# Antibody Fv variants against a helix-turn-helix DNA binding domain protein

Target, helix-turn-helix DNA binding domain protein: MQKPASRIATDTADVLLAVFAGATVTHDQIGEVLEQQYALARKRVAYGSYVQVFGLIERQGVTSRYTGPNYTGVCLYTFPAA

Starting Fv, numbered sequentially along each chain: VH: QVQLQESGPGLVKPSETLSLTCTVSGFSITGQFFHWVRQAPGKGLEWLGVIWDKGGTTYNTPFTSRLTISVDTSKNQFSLKLSSVTAADTAVYYCARQLFSYIYHWGQGTLVTVSS VL: EIVLTQSPDFQSVTPKEKVTITCRASQSLDFDLHWYQQKPDQSPKLLIKHANTLMSGIPSRFSGSGSGTDFTLTINSLEAEDAATYYCQQYLYYPGTFGQGTKLEIK

All structures and outcomes here are computed predictions, and none has been confirmed by experiment.

## The VH loops at the target's aromatic residues

Round 1 makes the swap VH Phe100Ile, which ranks far worse than the starting design, the first incumbent. In CDR-H3, Phe100 lies against the target's helical Phe54 and Glu58, its loop residue Val62, and its strand residues Thr63, Ser64 and Tyr77. With isoleucine, the model finds no reliable placement for the Fv. A short, branched side chain probably cannot span this site as a flat ring does.

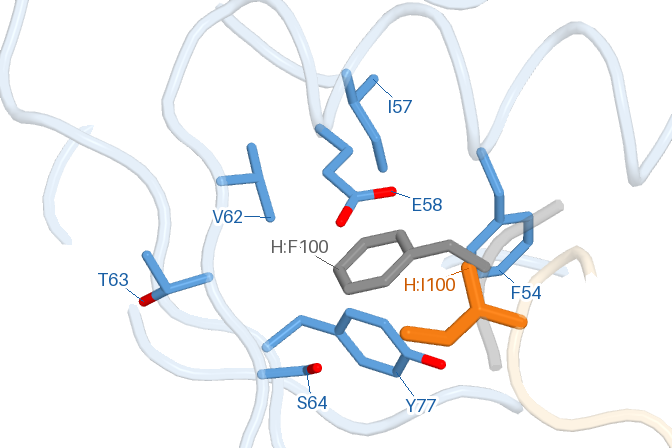
VH Phe100Ile, with the old side chain in gray, the new one in orange, and target residues including Phe54, Glu58 and Tyr77 in blue. Here and below, any dashes link polar atoms that lie close in one sampled model; the text counts only contacts that most of the models share.

In round 2, VH Gln98Ile leaves the Fv much less likely to bind, by the model. This CDR-H3 glutamine rests against target Tyr47 and hydrogen-bonds to it. The variant's pose is too uncertain to read, but isoleucine has no polar side-chain group and could leave the tyrosine's hydroxyl short of a partner.

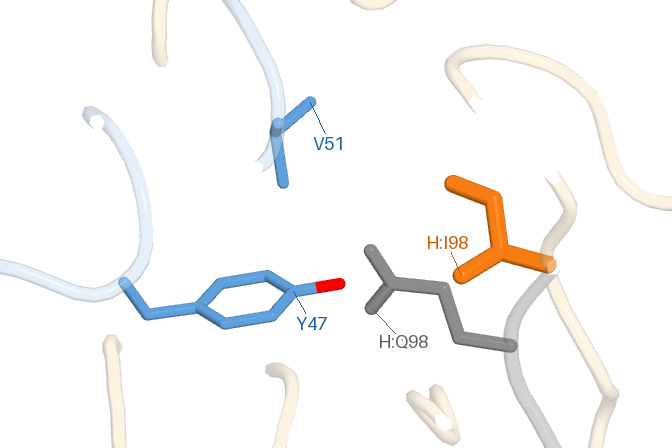
VH Gln98Ile beside target Tyr47 and Val51.

Round 3 tries VH Phe33Ser in CDR-H1, and the design ranks far worse. The phenylalanine sits among target His27, Tyr47 and Tyr50, whereas the serine variant yields no dependable complex. Small and polar, serine probably offers too little surface to this cluster of rings.

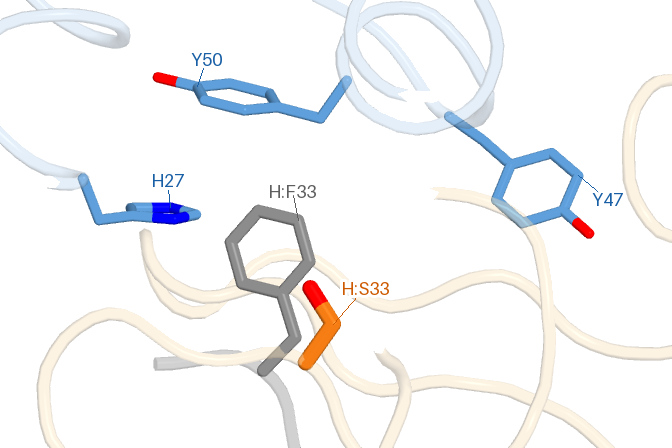
VH Phe33Ser with target His27, Tyr47 and Tyr50.

VH Trp52Phe, in round 4, also ranks far below the incumbent. From CDR-H2, the tryptophan covers target Ala46, Tyr47 and Tyr50. Phenylalanine keeps the position aromatic, yet the model can no longer settle on a binding mode, which suggests that the breadth of the indole matters.

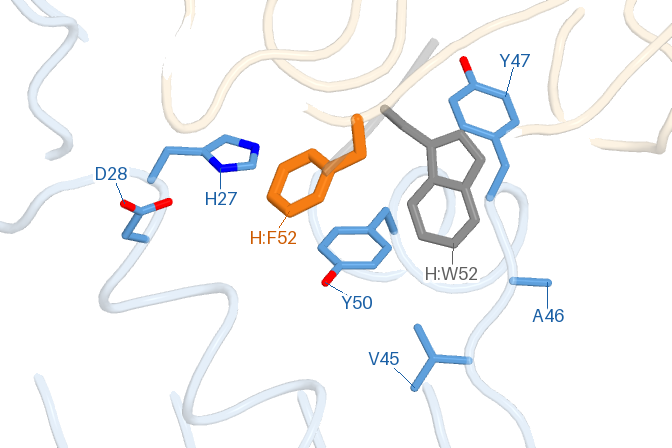
VH Trp52Phe near target Ala46, Tyr47 and Tyr50.

Round 5 returns to CDR-H3 with VH Phe100Gly, and predicted binding becomes far less likely. The ring that bridges target Phe54 and Tyr77 is gone altogether, and no trustworthy pose remains. Glycine may also loosen the loop, but the simplest reading of this round and round 1 together is that the site needs the ring's size and shape.

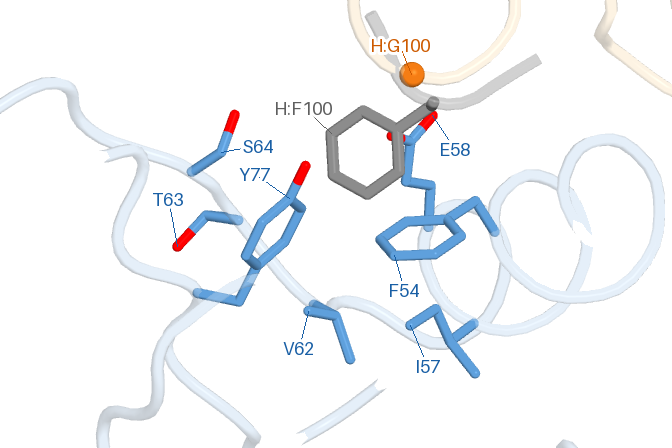
VH Phe100Gly among target Phe54, Glu58, Val62 and Tyr77.

With VH Asp53Ser in round 6, the design ranks worse. Neither side chain holds a consistent contact with the target from this CDR-H2 position, but the surroundings shift. VH Phe33 reaches target Phe54, and VH Thr58 meets target Tyr47 and hydrogen-bonds to its backbone. Meanwhile, packing is lost between VH Gln98 and target Tyr47, and between VL Lys49 and target Glu58. The aspartate may help set how the Fv sits, though the contacts give no direct explanation. The starting design is still the incumbent.

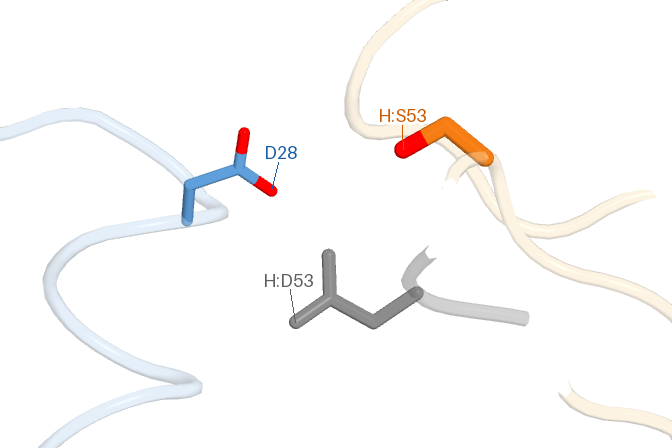
VH Asp53Ser near target Asp28, with the old binder laid onto the new pose.

## CDR-L3 and CDR-H3, facing helix and strands

Round 7 introduces VL Leu92Gly, which ranks better and becomes the incumbent. The CDR-L3 leucine leans on target Gln52, while the glycine only grazes target Val51 and Gln52. Since the design improves with less contact, the leucine may be an awkward neighbor for the polar glutamine, or glycine may let the loop take a more suitable shape.

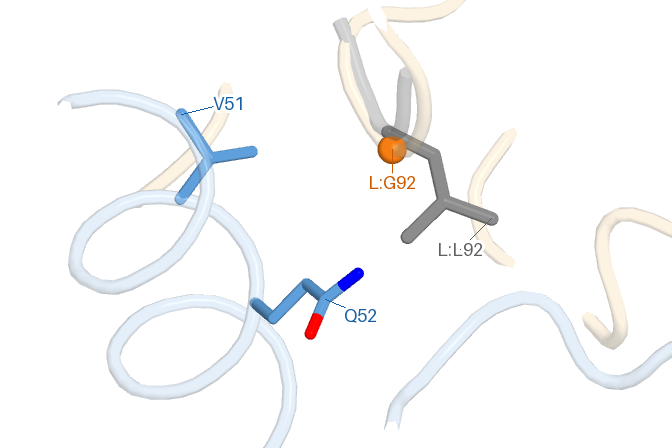
VL Leu92Gly beside target Val51 and Gln52.

In round 8, VH Leu99Gly ranks far worse than this new incumbent. The CDR-H3 leucine makes only glancing contact with target Ser64, Tyr66, Cys75 and Tyr77, and glycine retains just a trace of the one with Tyr66. Hydrogen bonds from VH Gly26 to target Gly73 and from VH Tyr104 to target Tyr71 disappear, as does the packing of VL Lys49 against target Glu58. In exchange, VH Arg97 bonds to the backbone of target Gly73, and VH Tyr104 meets target Tyr66. The leucine plausibly braces the loop between VH Gln98 and Phe100.

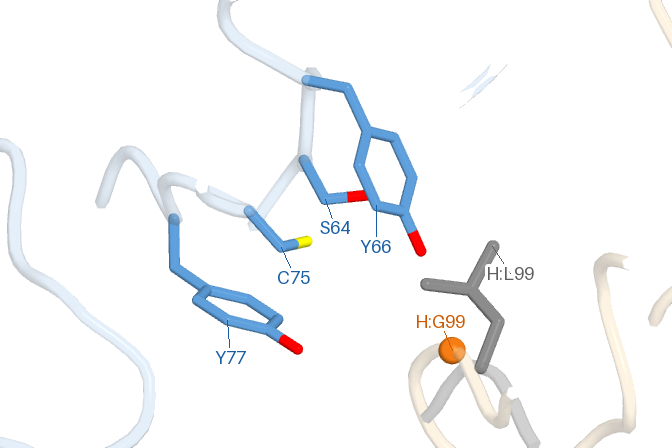
VH Leu99Gly facing target Ser64, Tyr66, Cys75 and Tyr77.

## Lysines near the target's glutamates

Round 9 tests VH Lys54Gly, and the model rates binding as less likely. The CDR-H2 lysine just brushes target Glu35, and glycine has no lasting contact. Elsewhere, the salt bridge between VL Asp30 and target Arg59 is lost. A positive charge near Glu35 may be useful even without close pairing, although added loop flexibility could also account for the result.

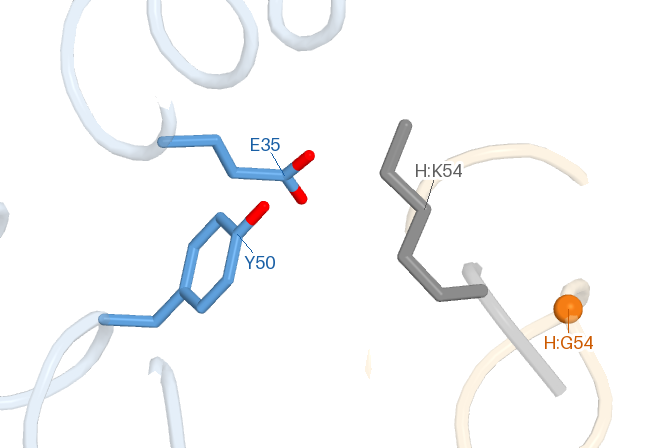
VH Lys54Gly with target Glu35 and Tyr50.

The swap in round 10 is VL Lys49Tyr, and it ranks far worse. Although it belongs to the framework, this lysine lies along target Glu58 and forms a salt bridge with it. The tyrosine variant cannot be placed with confidence, probably because a bulky, neutral ring cannot stand in for that charge pairing. Both lysines stay.

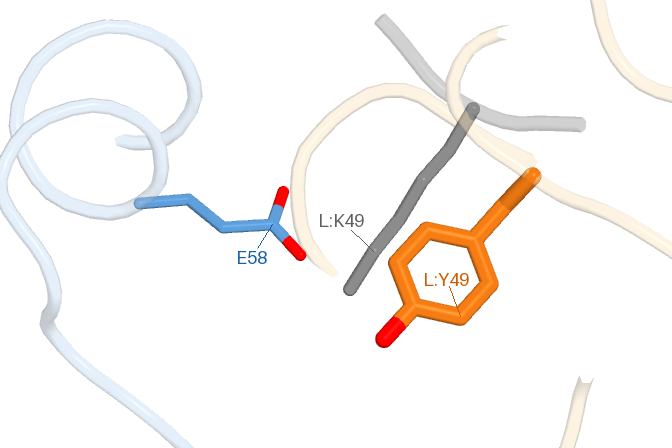
VL Lys49Tyr next to target Glu58.

## Around target Tyr47 and Val51

VH Thr58Val ranks worse in round 11. The CDR-H2 threonine hardly reaches target Tyr47, while valine, of similar shape but with a methyl in place of the hydroxyl, sits against it. Closer contact brings no benefit here, perhaps because the hydroxyl is better suited to nearby water or polar groups.

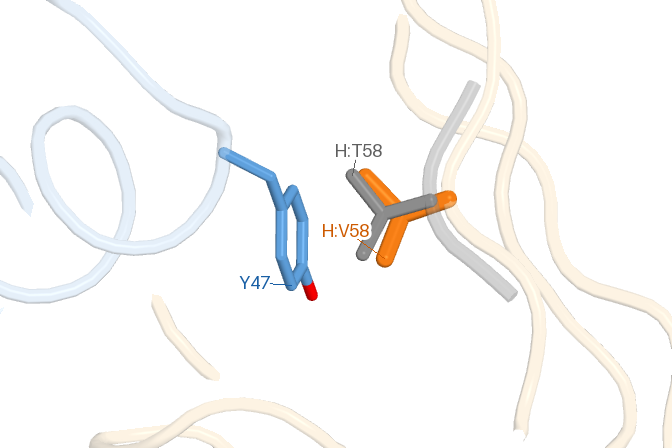
VH Thr58Val beside target Tyr47.

Round 12 brings VH Phe33Tyr, which the model finds less likely to bind. Tyrosine keeps the contacts with target His27, Tyr47 and Tyr50 and adds target Phe54, so the contacts alone do not explain the drop. The extra hydroxyl may be crowded or costly to bury. The setback is smaller than with serine, consistent with a position that favors a plain aromatic ring.

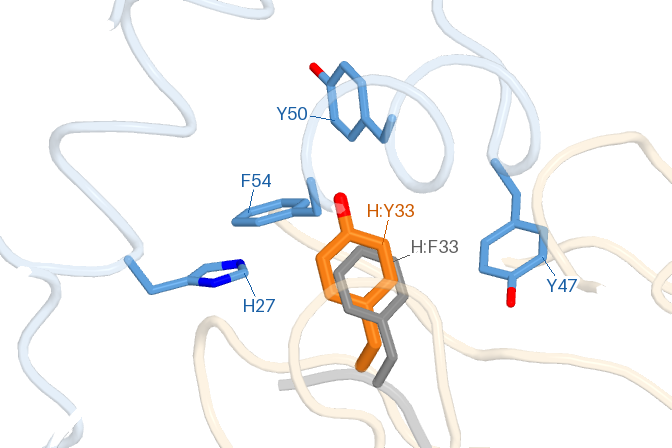
VH Phe33Tyr among target His27, Tyr47, Tyr50 and Phe54.

In round 13, VL Tyr91Leu ranks far better and joins VL Gly92 in the incumbent. The CDR-L3 tyrosine only skims target Tyr47 and Val51, whereas leucine settles against Val51. A good fit between these aliphatic side chains is the likely reason. The gain comes despite the loss of backbone hydrogen bonds from VH Gly26 to target Gly73 and from VH Gly31 to target His27.

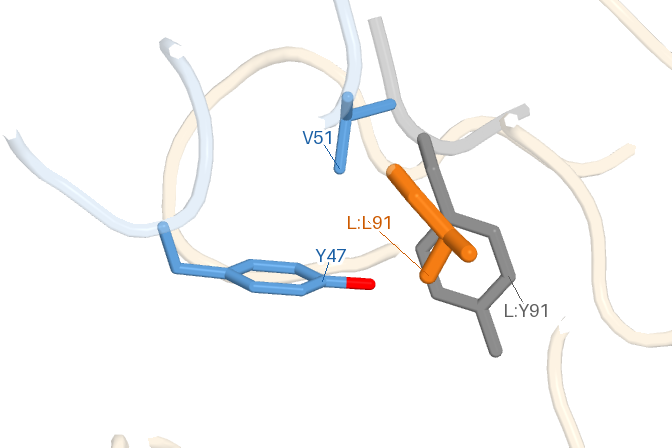
VL Tyr91Leu with target Tyr47 and Val51.

Round 14 changes the same position with VL Leu91Phe, and the result ranks worse. Phenylalanine still contacts target Val51, the backbone bond between VH Gly26 and target Gly73 returns, and VL Asp30 gains a hydrogen bond to target Gln2. Even so, leucine outranks both aromatic residues tried, which suggests that this spot suits a compact, branched side chain more than a ring.

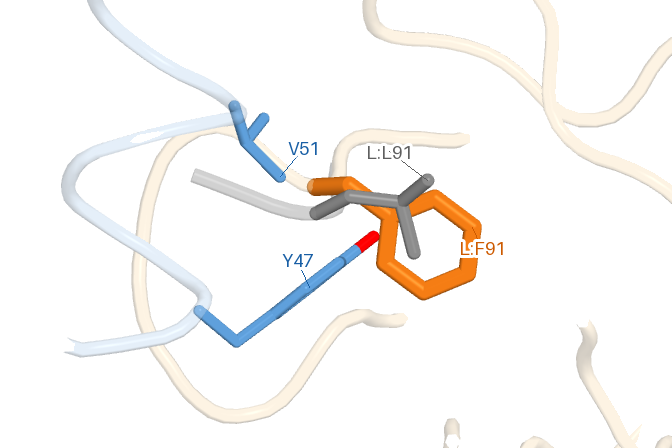
VL Leu91Phe with target Tyr47 and Val51.

VH Gln98Glu, the swap in round 15, makes binding far less likely by the model. Glutamine's hydrogen bond and packing with target Tyr47 give way to a complex with no well-defined arrangement. Glutamate has almost the same shape, but it is charged and its side chain cannot donate a hydrogen bond. Together with the isoleucine result, this points to a need for a neutral, polar group.

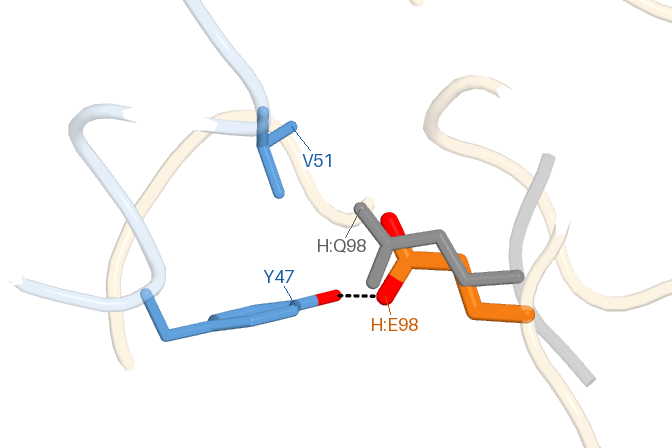
VH Gln98Glu beside target Tyr47 and Val51.

Round 16 makes the swap VH His35Gly, and the ranking falls steeply. This CDR-H1 histidine also touches and hydrogen-bonds to target Tyr47, and without it the predicted pose is unreliable. Glycine probably leaves a cavity beside the tyrosine as well as removing a polar partner. The round 13 design remains the incumbent.

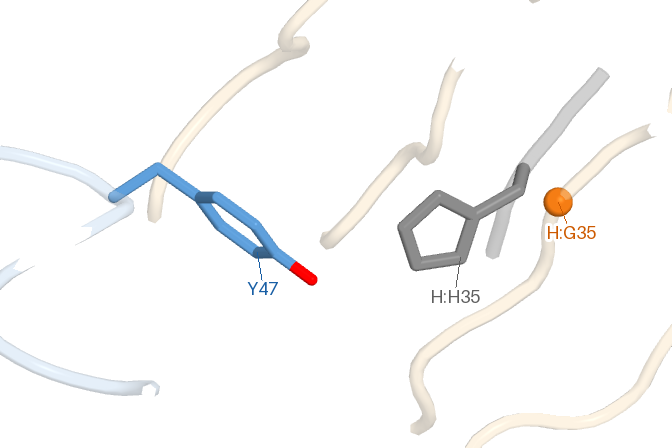
VH His35Gly next to target Tyr47.

## CDR-H3 at the target's Tyr71 loop

In round 17, VH Tyr104Leu ranks better and is carried forward. The tyrosine hydrogen-bonds to target Tyr71 in the starting design, but in the incumbent it makes only faint contact there, and so does leucine. The contacts leave the gain unexplained, though a smaller side chain may fit the base of CDR-H3 more easily.

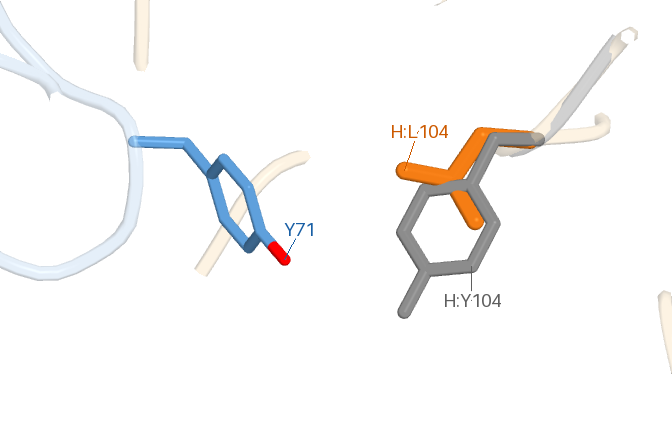
VH Tyr104Leu near target Tyr71.

## The whole interface

The best design of the series carries VH Tyr104Leu + VL Tyr91Leu + VL Leu92Gly. It ranks far better than the starting design, and its interface is predicted with confidence.

Final Fv: VH: QVQLQESGPGLVKPSETLSLTCTVSGFSITGQFFHWVRQAPGKGLEWLGVIWDKGGTTYNTPFTSRLTISVDTSKNQFSLKLSSVTAADTAVYYCARQLFSYILHWGQGTLVTVSS VL: EIVLTQSPDFQSVTPKEKVTITCRASQSLDFDLHWYQQKPDQSPKLLIKHANTLMSGIPSRFSGSGSGTDFTLTINSLEAEDAATYYCQQLGYYPGTFGQGTKLEIK

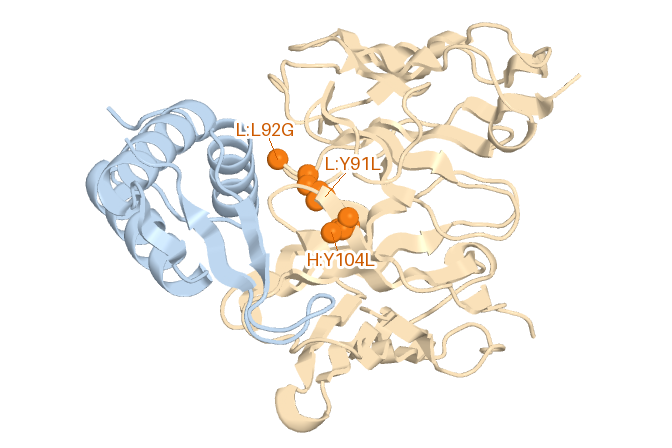
The final complex, with the target in pale blue, the Fv in pale orange, and the side chains that differ from the start as orange spheres.

The predictions favor a binder that surrounds target Tyr47 with both aromatic surface and hydrogen-bonding partners. VH Phe33 and Trp52 supply the rings and also cover target Tyr50, while VH His35 and Gln98 supply the hydrogen bonds. Nearby, VH Asp53, Lys54 and Thr58 each outrank the alternative tried. In the final model, Asp53 hydrogen-bonds to target His27 and Tyr50, despite lying close to the like charges of target Asp28 and Glu35.

Further along the target helix, the model prefers a large, flat side chain at VH 100, between target Phe54 and the strands. It also prefers a positive charge at VL 49 for target Glu58, which takes hydrogen bonds from VH Tyr102 and VL His50 as well.

Smaller residues are favored at VL 91, where leucine meets target Val51, at VL 92, where glycine's backbone hydrogen-bonds to target Gln52 in the final model, and at VH 104, where leucine outranks tyrosine.

By these predictions, the changes to avoid are shrinking the aromatic residues at VH 33, 52 and 100, putting glycine at VH 35 or 99, making VH 98 nonpolar or acidic, and replacing VL Lys49 with a neutral ring. An added hydroxyl on VH Phe33 or a ring at VL 91 is also disfavored, even when the modelled complex gains contacts.